The target is a TerB family tellurite resistance protein from Myxococcia.

Target sequence: MRLEFFSPQDLSFEQVKVLTHALFAVARVDGVHDNEMALIREFYESCARKGDPRLEDIAGGAFSVDDAKPLFDTPEAKQLFIKSLILLAFADGQYAVVEDDLIREYGAALGLSKEELDNLHEATKEYLLSSLAHIQNLDALKEVRRRLDPH

Starting minibinder sequence: SSYQRKFILFVLNRLLMLIKTPSELLETAKILIEIAKNSENEEVREVGEFNEEIIEESGGGLSEEELKKINRALFKILAKYDDEFVEYFLSQ

Backbone model:
């Protein structure tokens, strides 16, 4: 049984917008990376409801960590914010030094110590590796299908 | 949270696609199509049927990138409308 990785609370739309800006800032730090940009789009579009702004309408601004501080102001919310950025950095199978530097800059600005940031990085990596080991083959996917099909 | 679960699902899908062969990508797409076609949600069924047609019309000639696009489209629509898929996938 994996340790609980998820925050129990859902994000407000304002938190989603600010997190989306931060995700773009990380994705752009070492040049444009199409896989990371597409991931952010797919995530936003899967969460957006009727009447929510289009990604294009919110994507153009520069991100400042000061925008995140009032919205991610509990320890749990700060951890969720930073873990989401770490997840993005892992998404292409490599964790770039330049992305790591930026994520750590943001974490420090939010008041997280080096030790806390190291722990978040390792916890996120451990979660992803455990999840991949569990679902990497077709038998895991076939079991998901069987559980979703009552017949 | 719902947002966190969906983001993790998309990250895991991207990582899985990096380690899968084209044959495994095709088999994964077929499984996801079967799930999508049996959904109670019409939009999910339509995406499943559309992507099945792409595979059938290709005659096995889809590139690795085309197979990845199919997998991403299926994960996206399932993540949007099928909370049971998301919960079950991530609880494994």
């Amino acid at each position: 049984m994996r340790l609980e990785f998820f925050s129990p609370q859902d994000l407000s739309f304002e938190q989603v917008k600010v997190l989306t800006h931060a995700l773009f800032a990380v994705a752009r730090v070492d040049g444009v990376h199409d896989n990371e940009m597409a991931l952010i789009r797919e995530f936003y579009e899967s969460c957006a409801r009727k009447g929510d702004p289009r990604l294009e309408d919110i994507a153009g601004g520069a991100f400042s960590v000061d925008d995140a501080k009032p919205l991610f102001d509990t320890p749990e919310a700060k951890q969720l914010f930073i873990k989401s950025l770490i997840l993005l950095a892992f998404a292409d199978g490599q964790y770039a030094v330049v992305e790591d530097d930026l994520i750590r800059e943001y974490g420090a600005a939010l008041g997280l110590s080096k030790e806390e940031l190291d722990n978040l990085h390792e916890a996120t990596k451990e979660y992803l590796l455990s999840s991949l080991a569990h679902i990497q083959n077709l038998d895991a996917l076939k079991e998901v299908r069987r559980r979703l099909d009552p017949h | 949270s719902s947002y966190q679960r969906k983001f993790i699902l998309f990250v895991l899908n991207r990582l899985l696609m990096l380690i899968k062969t084209p044959s495994e990508l095709l088999e994964t797409a077929k499984i996801l199509i079967e799930i999508a076609k049996n959904s109670e949600n019409e939009e999910v069924r339509e995406v499943g049927e559309f992507n099945e047609e792409i595979i059938e019309e290709s005659g096995g000639g889809l590139s690795e990138e085309e197979l990845k696009k199919i997998n991403r489209a299926l994960f996206k629509i399932l993540a949007k409308y099928d909370d049971e898929f998301v919960e079950y996938f991530l609880s494994q």

All structures and effects on binding here are computed, not measured, and reflect how a structure prediction model judges each interface.

The first variant, Glu84Arg, ranks higher than the starting design. In the binder's fifth helix, the glutamate only rests against target Leu148. Arginine keeps that contact and adds a hydrogen bond to the backbone of target Arg147, probably helped by its length and donor groups. This variant becomes the incumbent, the design on which further swaps are made.

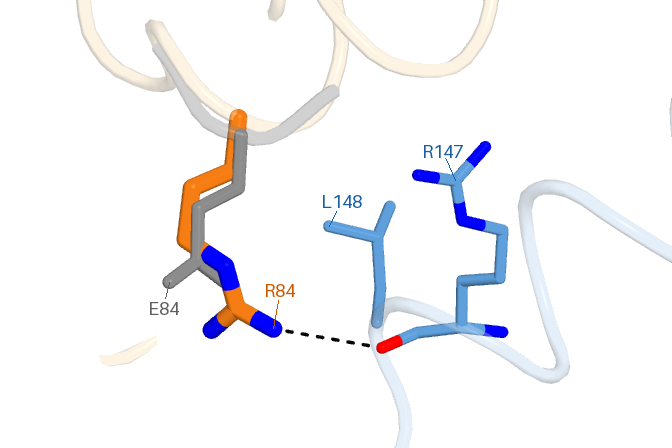
Glu84Arg beside target Arg147 and Leu148, with the old side chain gray, the new one orange and target residues blue. Only one of the repeated predictions is pictured each time, with dashes for its possible hydrogen bonds; the description keeps to bonds found in a majority of the models.

Phe10Leu + Leu18Lys + Lys76Phe is predicted to boost binding, and all three swaps carry forward. In the first helix, Leu10 retains only target Glu42 from the phenylalanine's broader patch, while Lys18 adds a hydrogen bond to the backbone of target Asp92. In the fourth helix, Phe76 trades a salt bridge with target Glu45 for packing across Glu42, Glu45 and Ser46. No single swap can be credited.

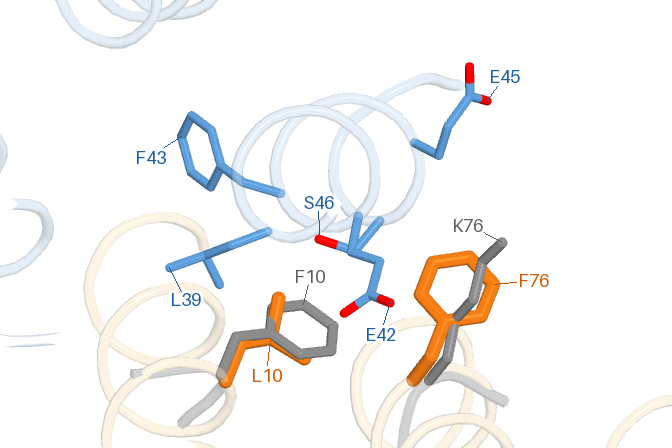
Phe10Leu and Lys76Phe with target Leu39, Glu42, Phe43, Glu45 and Ser46.

Leu12Tyr + Arg14Tyr + Arg72His ranks far lower. Tyr12 gains a hydrogen bond to target Ser131, but both arginines give up salt bridges to target Glu42, leaving a hydrogen bond from His72 in their place. Withdrawing two positive charges from this acidic residue may be the main cost.

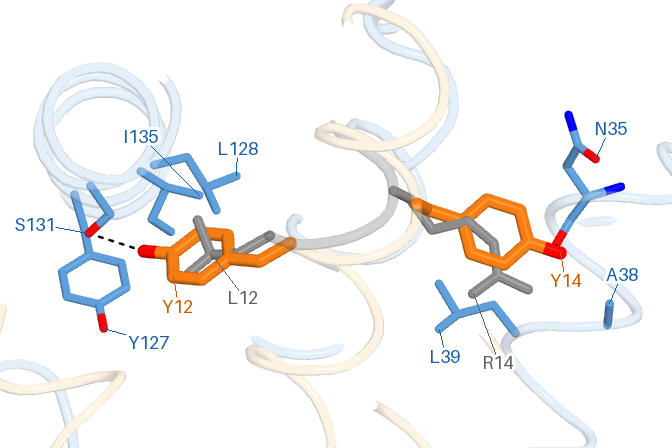
Arg14Tyr and Leu12Tyr with target Ala38, Leu39, Leu128, Ser131 and Ile135.

Ile8Val + Glu34Asp is predicted to be beneficial and gives the new incumbent. Each side chain shrinks by one carbon. Val8 loses target Phe5 but still meets Phe6, Leu87 and Tyr127, and Asp34, in the second helix, preserves the salt bridge to target Arg145. These small contact changes do not clearly explain the gain.

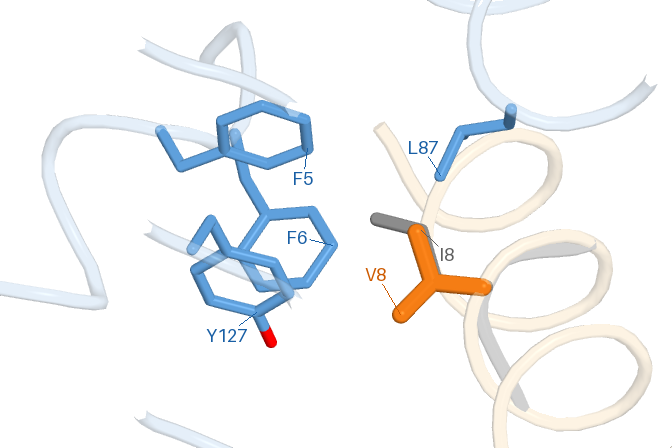
Ile8Val among target Phe5, Phe6, Leu87 and Tyr127.

With Arg14Lys + Phe89Ile, predicted binding diminishes. Lysine keeps the charge but pairs with target Asp92 instead of Glu42, and the smaller Ile89 no longer reaches target Leu141. Either change could be responsible: even a conservative swap can redirect a salt bridge or thin out hydrophobic packing.

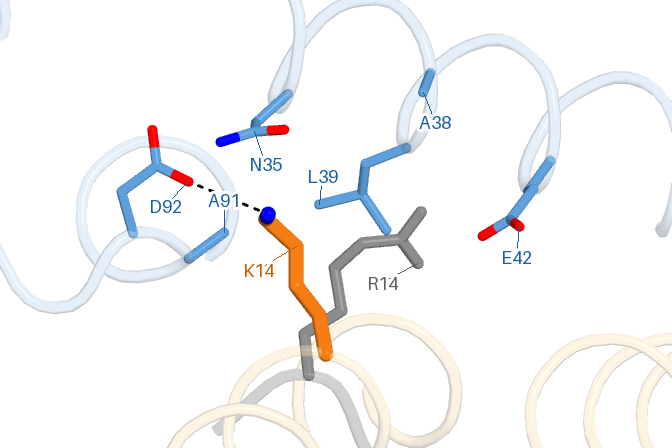
Arg14Lys with target Asn35, Leu39, Glu42, Ala91 and Asp92.

Arg5Met is predicted to be neutral, so the incumbent stays. Both side chains lie against target Phe6, suggesting that a long, flexible chain serves here with or without a charge.

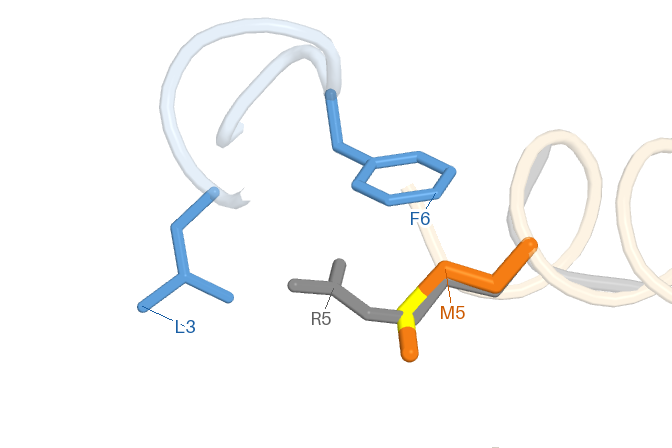
Arg5Met near target Leu3 and Phe6.

Tyr88Val also ranks about level and is not kept. Valine touches the same target residues as tyrosine, Val144, Arg147 and Leu148, although nearby binder residues shed a few contacts. The aromatic ring appears dispensable.

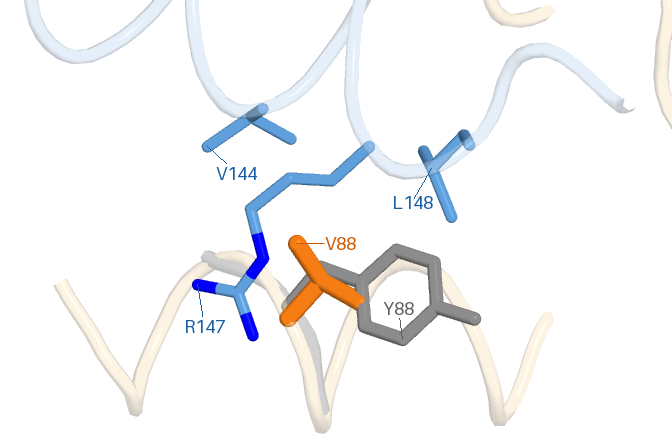
Tyr88Val against target Val144, Arg147 and Leu148.

Leu10Ile + Leu15Met ranks lower. Ile10 adds target Leu39, and Met15 keeps the leucine's partners, target Ala91, Leu128 and Leu132, so the local contacts offer no explanation. Farther away, the binder's first three residues lose hydrogen bonds to target Asp10, which may contribute.

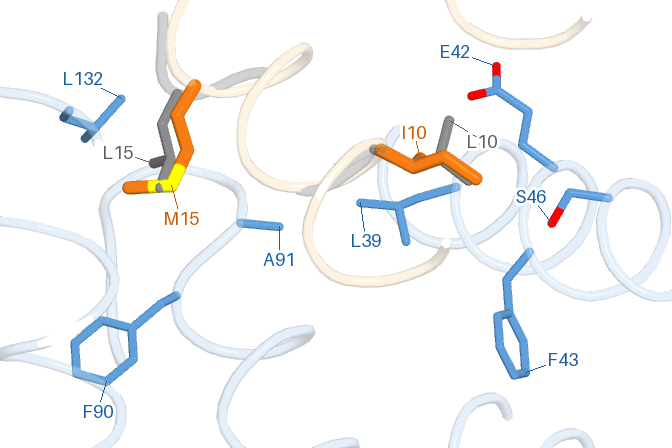
Leu15Met and Leu10Ile with target Leu39, Glu42, Ala91 and Leu132.

Gln4Phe is predicted to boost binding and takes over as the incumbent. Near the start of the first helix, glutamine touches target Phe6 and Leu80 and hydrogen bonds to the backbone of Ser7. Phenylalanine gives up that bond but extends the packing to target Phe5, Leu11, Lys83, Ser84 and Leu87, while its backbone bonds to Asp10. The ring seems to fill a largely hydrophobic pocket that glutamine underuses. Alongside it, binder Tyr3 gains packing and Arg5 forms a salt bridge with target Asp10.

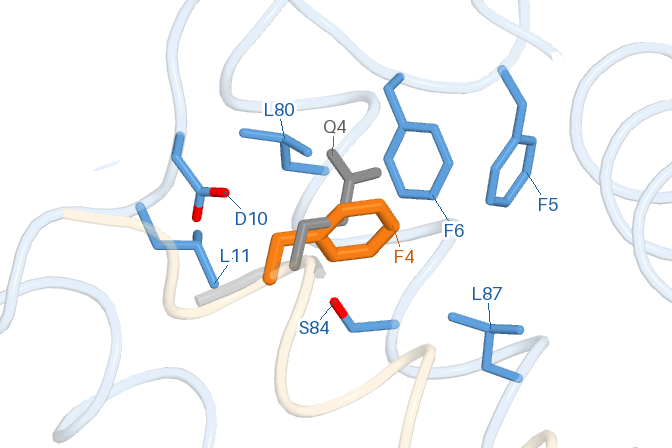
Gln4Phe among target Phe5, Phe6, Asp10, Leu11, Leu80, Ser84 and Leu87.

Lys80Arg leaves predicted binding essentially unchanged and is set aside. Either residue hydrogen bonds to the target backbone at Glu45 and Ala48, packs against Ser46 and holds a positive charge near Arg49.

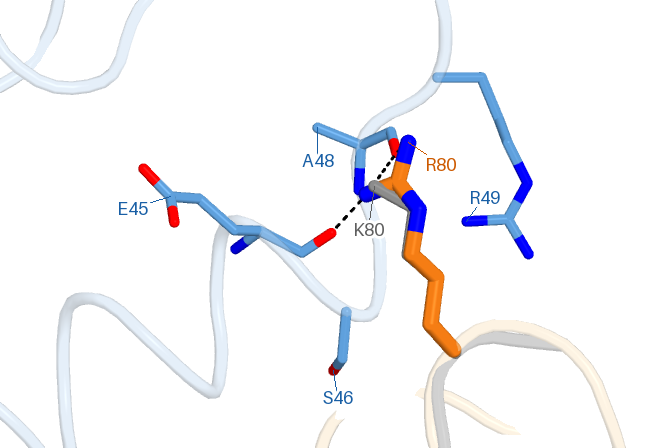
Lys80Arg beside target Glu45, Ser46, Ala48 and Arg49.

Arg14Tyr + Leu32Tyr + Arg72Met is predicted to be strongly deleterious. Tyr32 keeps the leucine's contact with target Leu141, but both salt bridges to target Glu42 disappear, and Met72 only grazes that residue. This echoes the earlier loss of both arginines and points to their charge, though neither is tested alone.

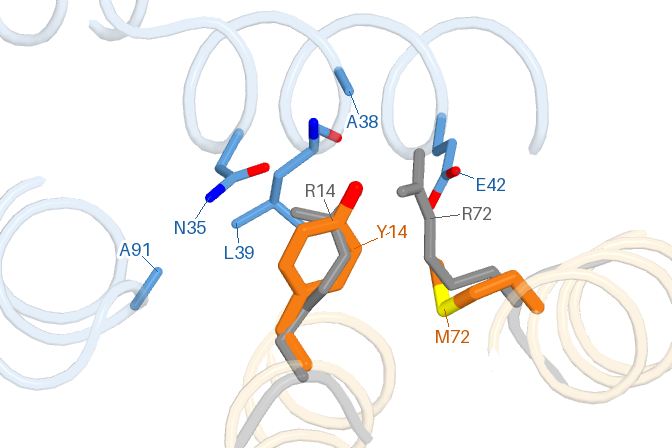
Arg14Tyr and Arg72Met with target Asn35, Leu39 and Glu42.

Phe4Tyr + Ile35Glu + Phe85Ile ranks far below the incumbent. Tyr4 holds only part of the pocket, losing target Phe5 and Phe6 among others, perhaps because its hydroxyl is hard to bury. Glu35 loses target Leu148, and Ile85 makes no lasting contact where phenylalanine covered target Leu141, Val144 and Leu148. Two hydrophobic patches suffer at once, so the cost cannot be apportioned.

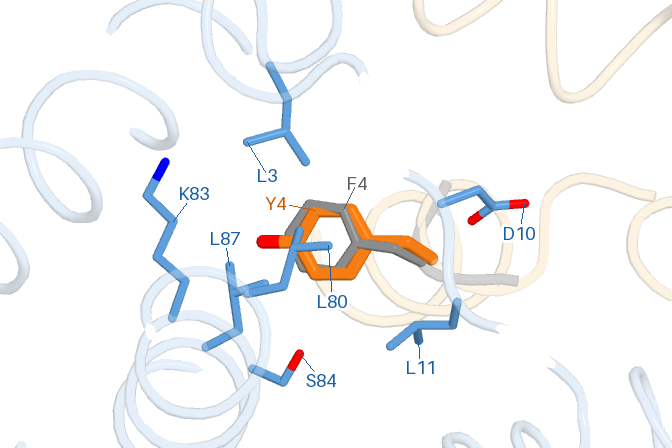
Phe4Tyr with target Asp10, Leu11, Leu80, Lys83, Ser84 and Leu87.

Lys6Tyr sharply diminishes predicted binding. The lysine hydrogen bonds to the backbone of target Ser46, despite the like charge of Arg49 nearby. Tyrosine also bonds to Ser46 and adds packing on target Phe43, so its own contacts do not explain the drop. Binder Phe4, Leu16 and Ile35 each lose a contact, hinting that the ring disturbs the wider fit.

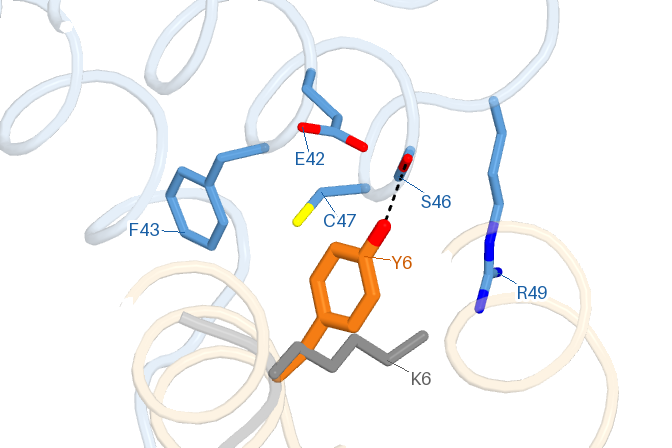
Lys6Tyr near target Phe43, Ser46 and Arg49.

Phe4Leu ranks lower. Of the whole pocket, leucine keeps only target Phe6, and the contacts that binder Tyr3 and Arg5 gained with phenylalanine fall away. Hydrophobicity alone seems insufficient here without the ring's size and shape.

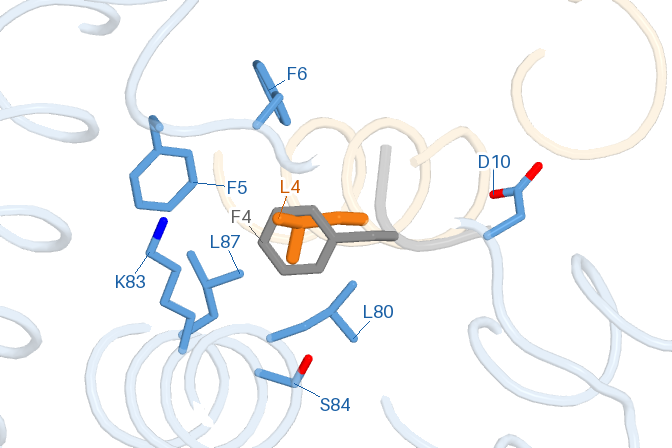
Phe4Leu with target Phe5, Phe6, Leu80, Ser84 and Leu87.

For Leu10Asn + Arg84Ala + Leu90Tyr, the predicted effect is strongly deleterious. Polar Asn10 scarcely reaches the target where leucine packed on Glu42 and Phe43. Ala84 loses the hydrogen bond to the backbone of target Arg147, and Tyr90 shifts from target Phe6 to Leu3. Any of these could contribute.

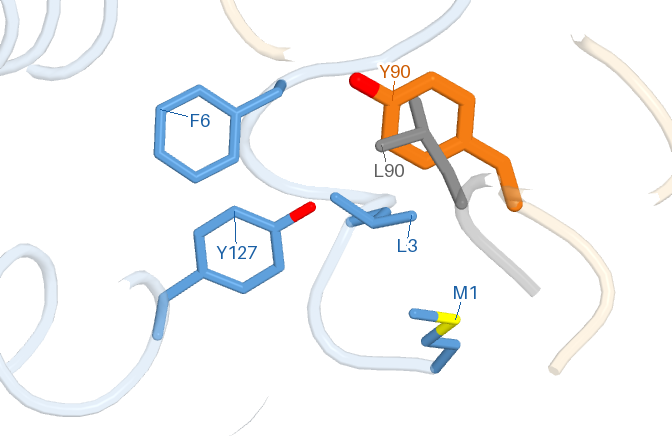
Leu90Tyr near target Met1, Leu3, Phe6 and Tyr127.

Gln92Ser is predicted to be neutral and is not adopted. The binder's C-terminal residue exchanges packing on target Ala140, Glu143 and Val144 for a backbone hydrogen bond with His134, suggesting an adaptable chain end.

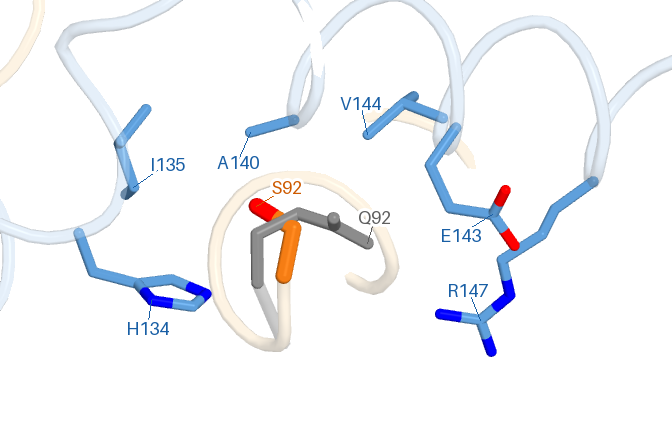
Gln92Ser with target His134, Ala140, Glu143 and Val144.

Ser2Ala + Phe4Val ranks much lower. Ala2 makes a backbone hydrogen bond with target Asp10, but Val4 reaches only target Phe6 and Leu80. Given the result with leucine, an underfilled pocket is the likelier cause.

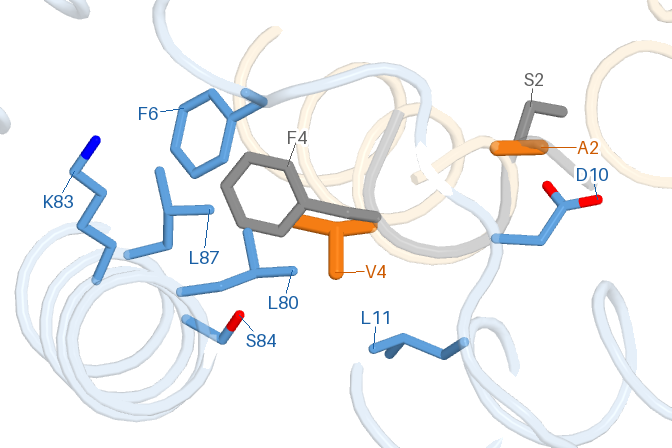
Phe4Val and Ser2Ala with target Phe6, Asp10, Leu11, Leu80 and Leu87.

Lys6Tyr + Tyr88Trp is predicted to diminish binding greatly. Tyr6 now has no stable target contact, and Trp88 keeps target Val144 but loses Arg147 and Leu148. Because Lys6Tyr alone already causes a large drop, the effect of tryptophan remains uncertain.

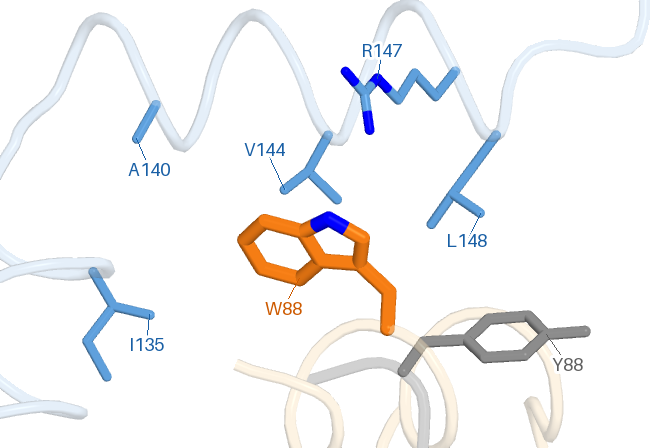
Tyr88Trp with target Val144, Arg147 and Leu148.

The best design overall is therefore the incumbent carrying Gln4Phe + Ile8Val + Phe10Leu + Leu18Lys + Glu34Asp + Lys76Phe + Glu84Arg. It ranks far higher than the start, and its interface is predicted with confidence.

Final sequence: SSYFRKFVLLVLNRLLMKIKTPSELLETAKILIDIAKNSENEEVREVGEFNEEIIEESGGGLSEEELKKINRALFFILAKYDDRFVEYFLSQ

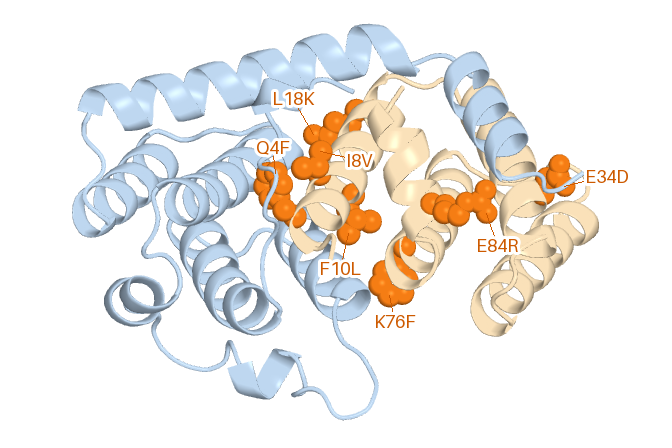
The whole final complex, with the target pale blue, the binder pale orange and side chains that differ from the start as orange spheres.

The predictions favor a binder whose first helix presents a hydrophobic face, with phenylalanine at position 4 filling the pocket around target Phe6, Leu11, Leu80 and Leu87. Binder Tyr3 and Phe7 also pack extensively, though neither is varied. A second hydrophobic patch, including binder Ile35, Phe85 and Phe89, covers target Leu141, Val144 and Leu148. Among polar contacts, the predictions favor arginine at binder position 84 for the backbone of target Arg147, lysine over tyrosine at 6 and, on evidence from combined swaps only, arginines at 14 and 72 facing target Glu42.

Binder positions 5, 80, 88 and 92 each tolerate the one swap tried there alone. The changes to avoid, by these predictions, are a smaller aliphatic residue at 4, tyrosine at 6, and combinations that withdraw positive charge from target Glu42 or strip packing from the second patch.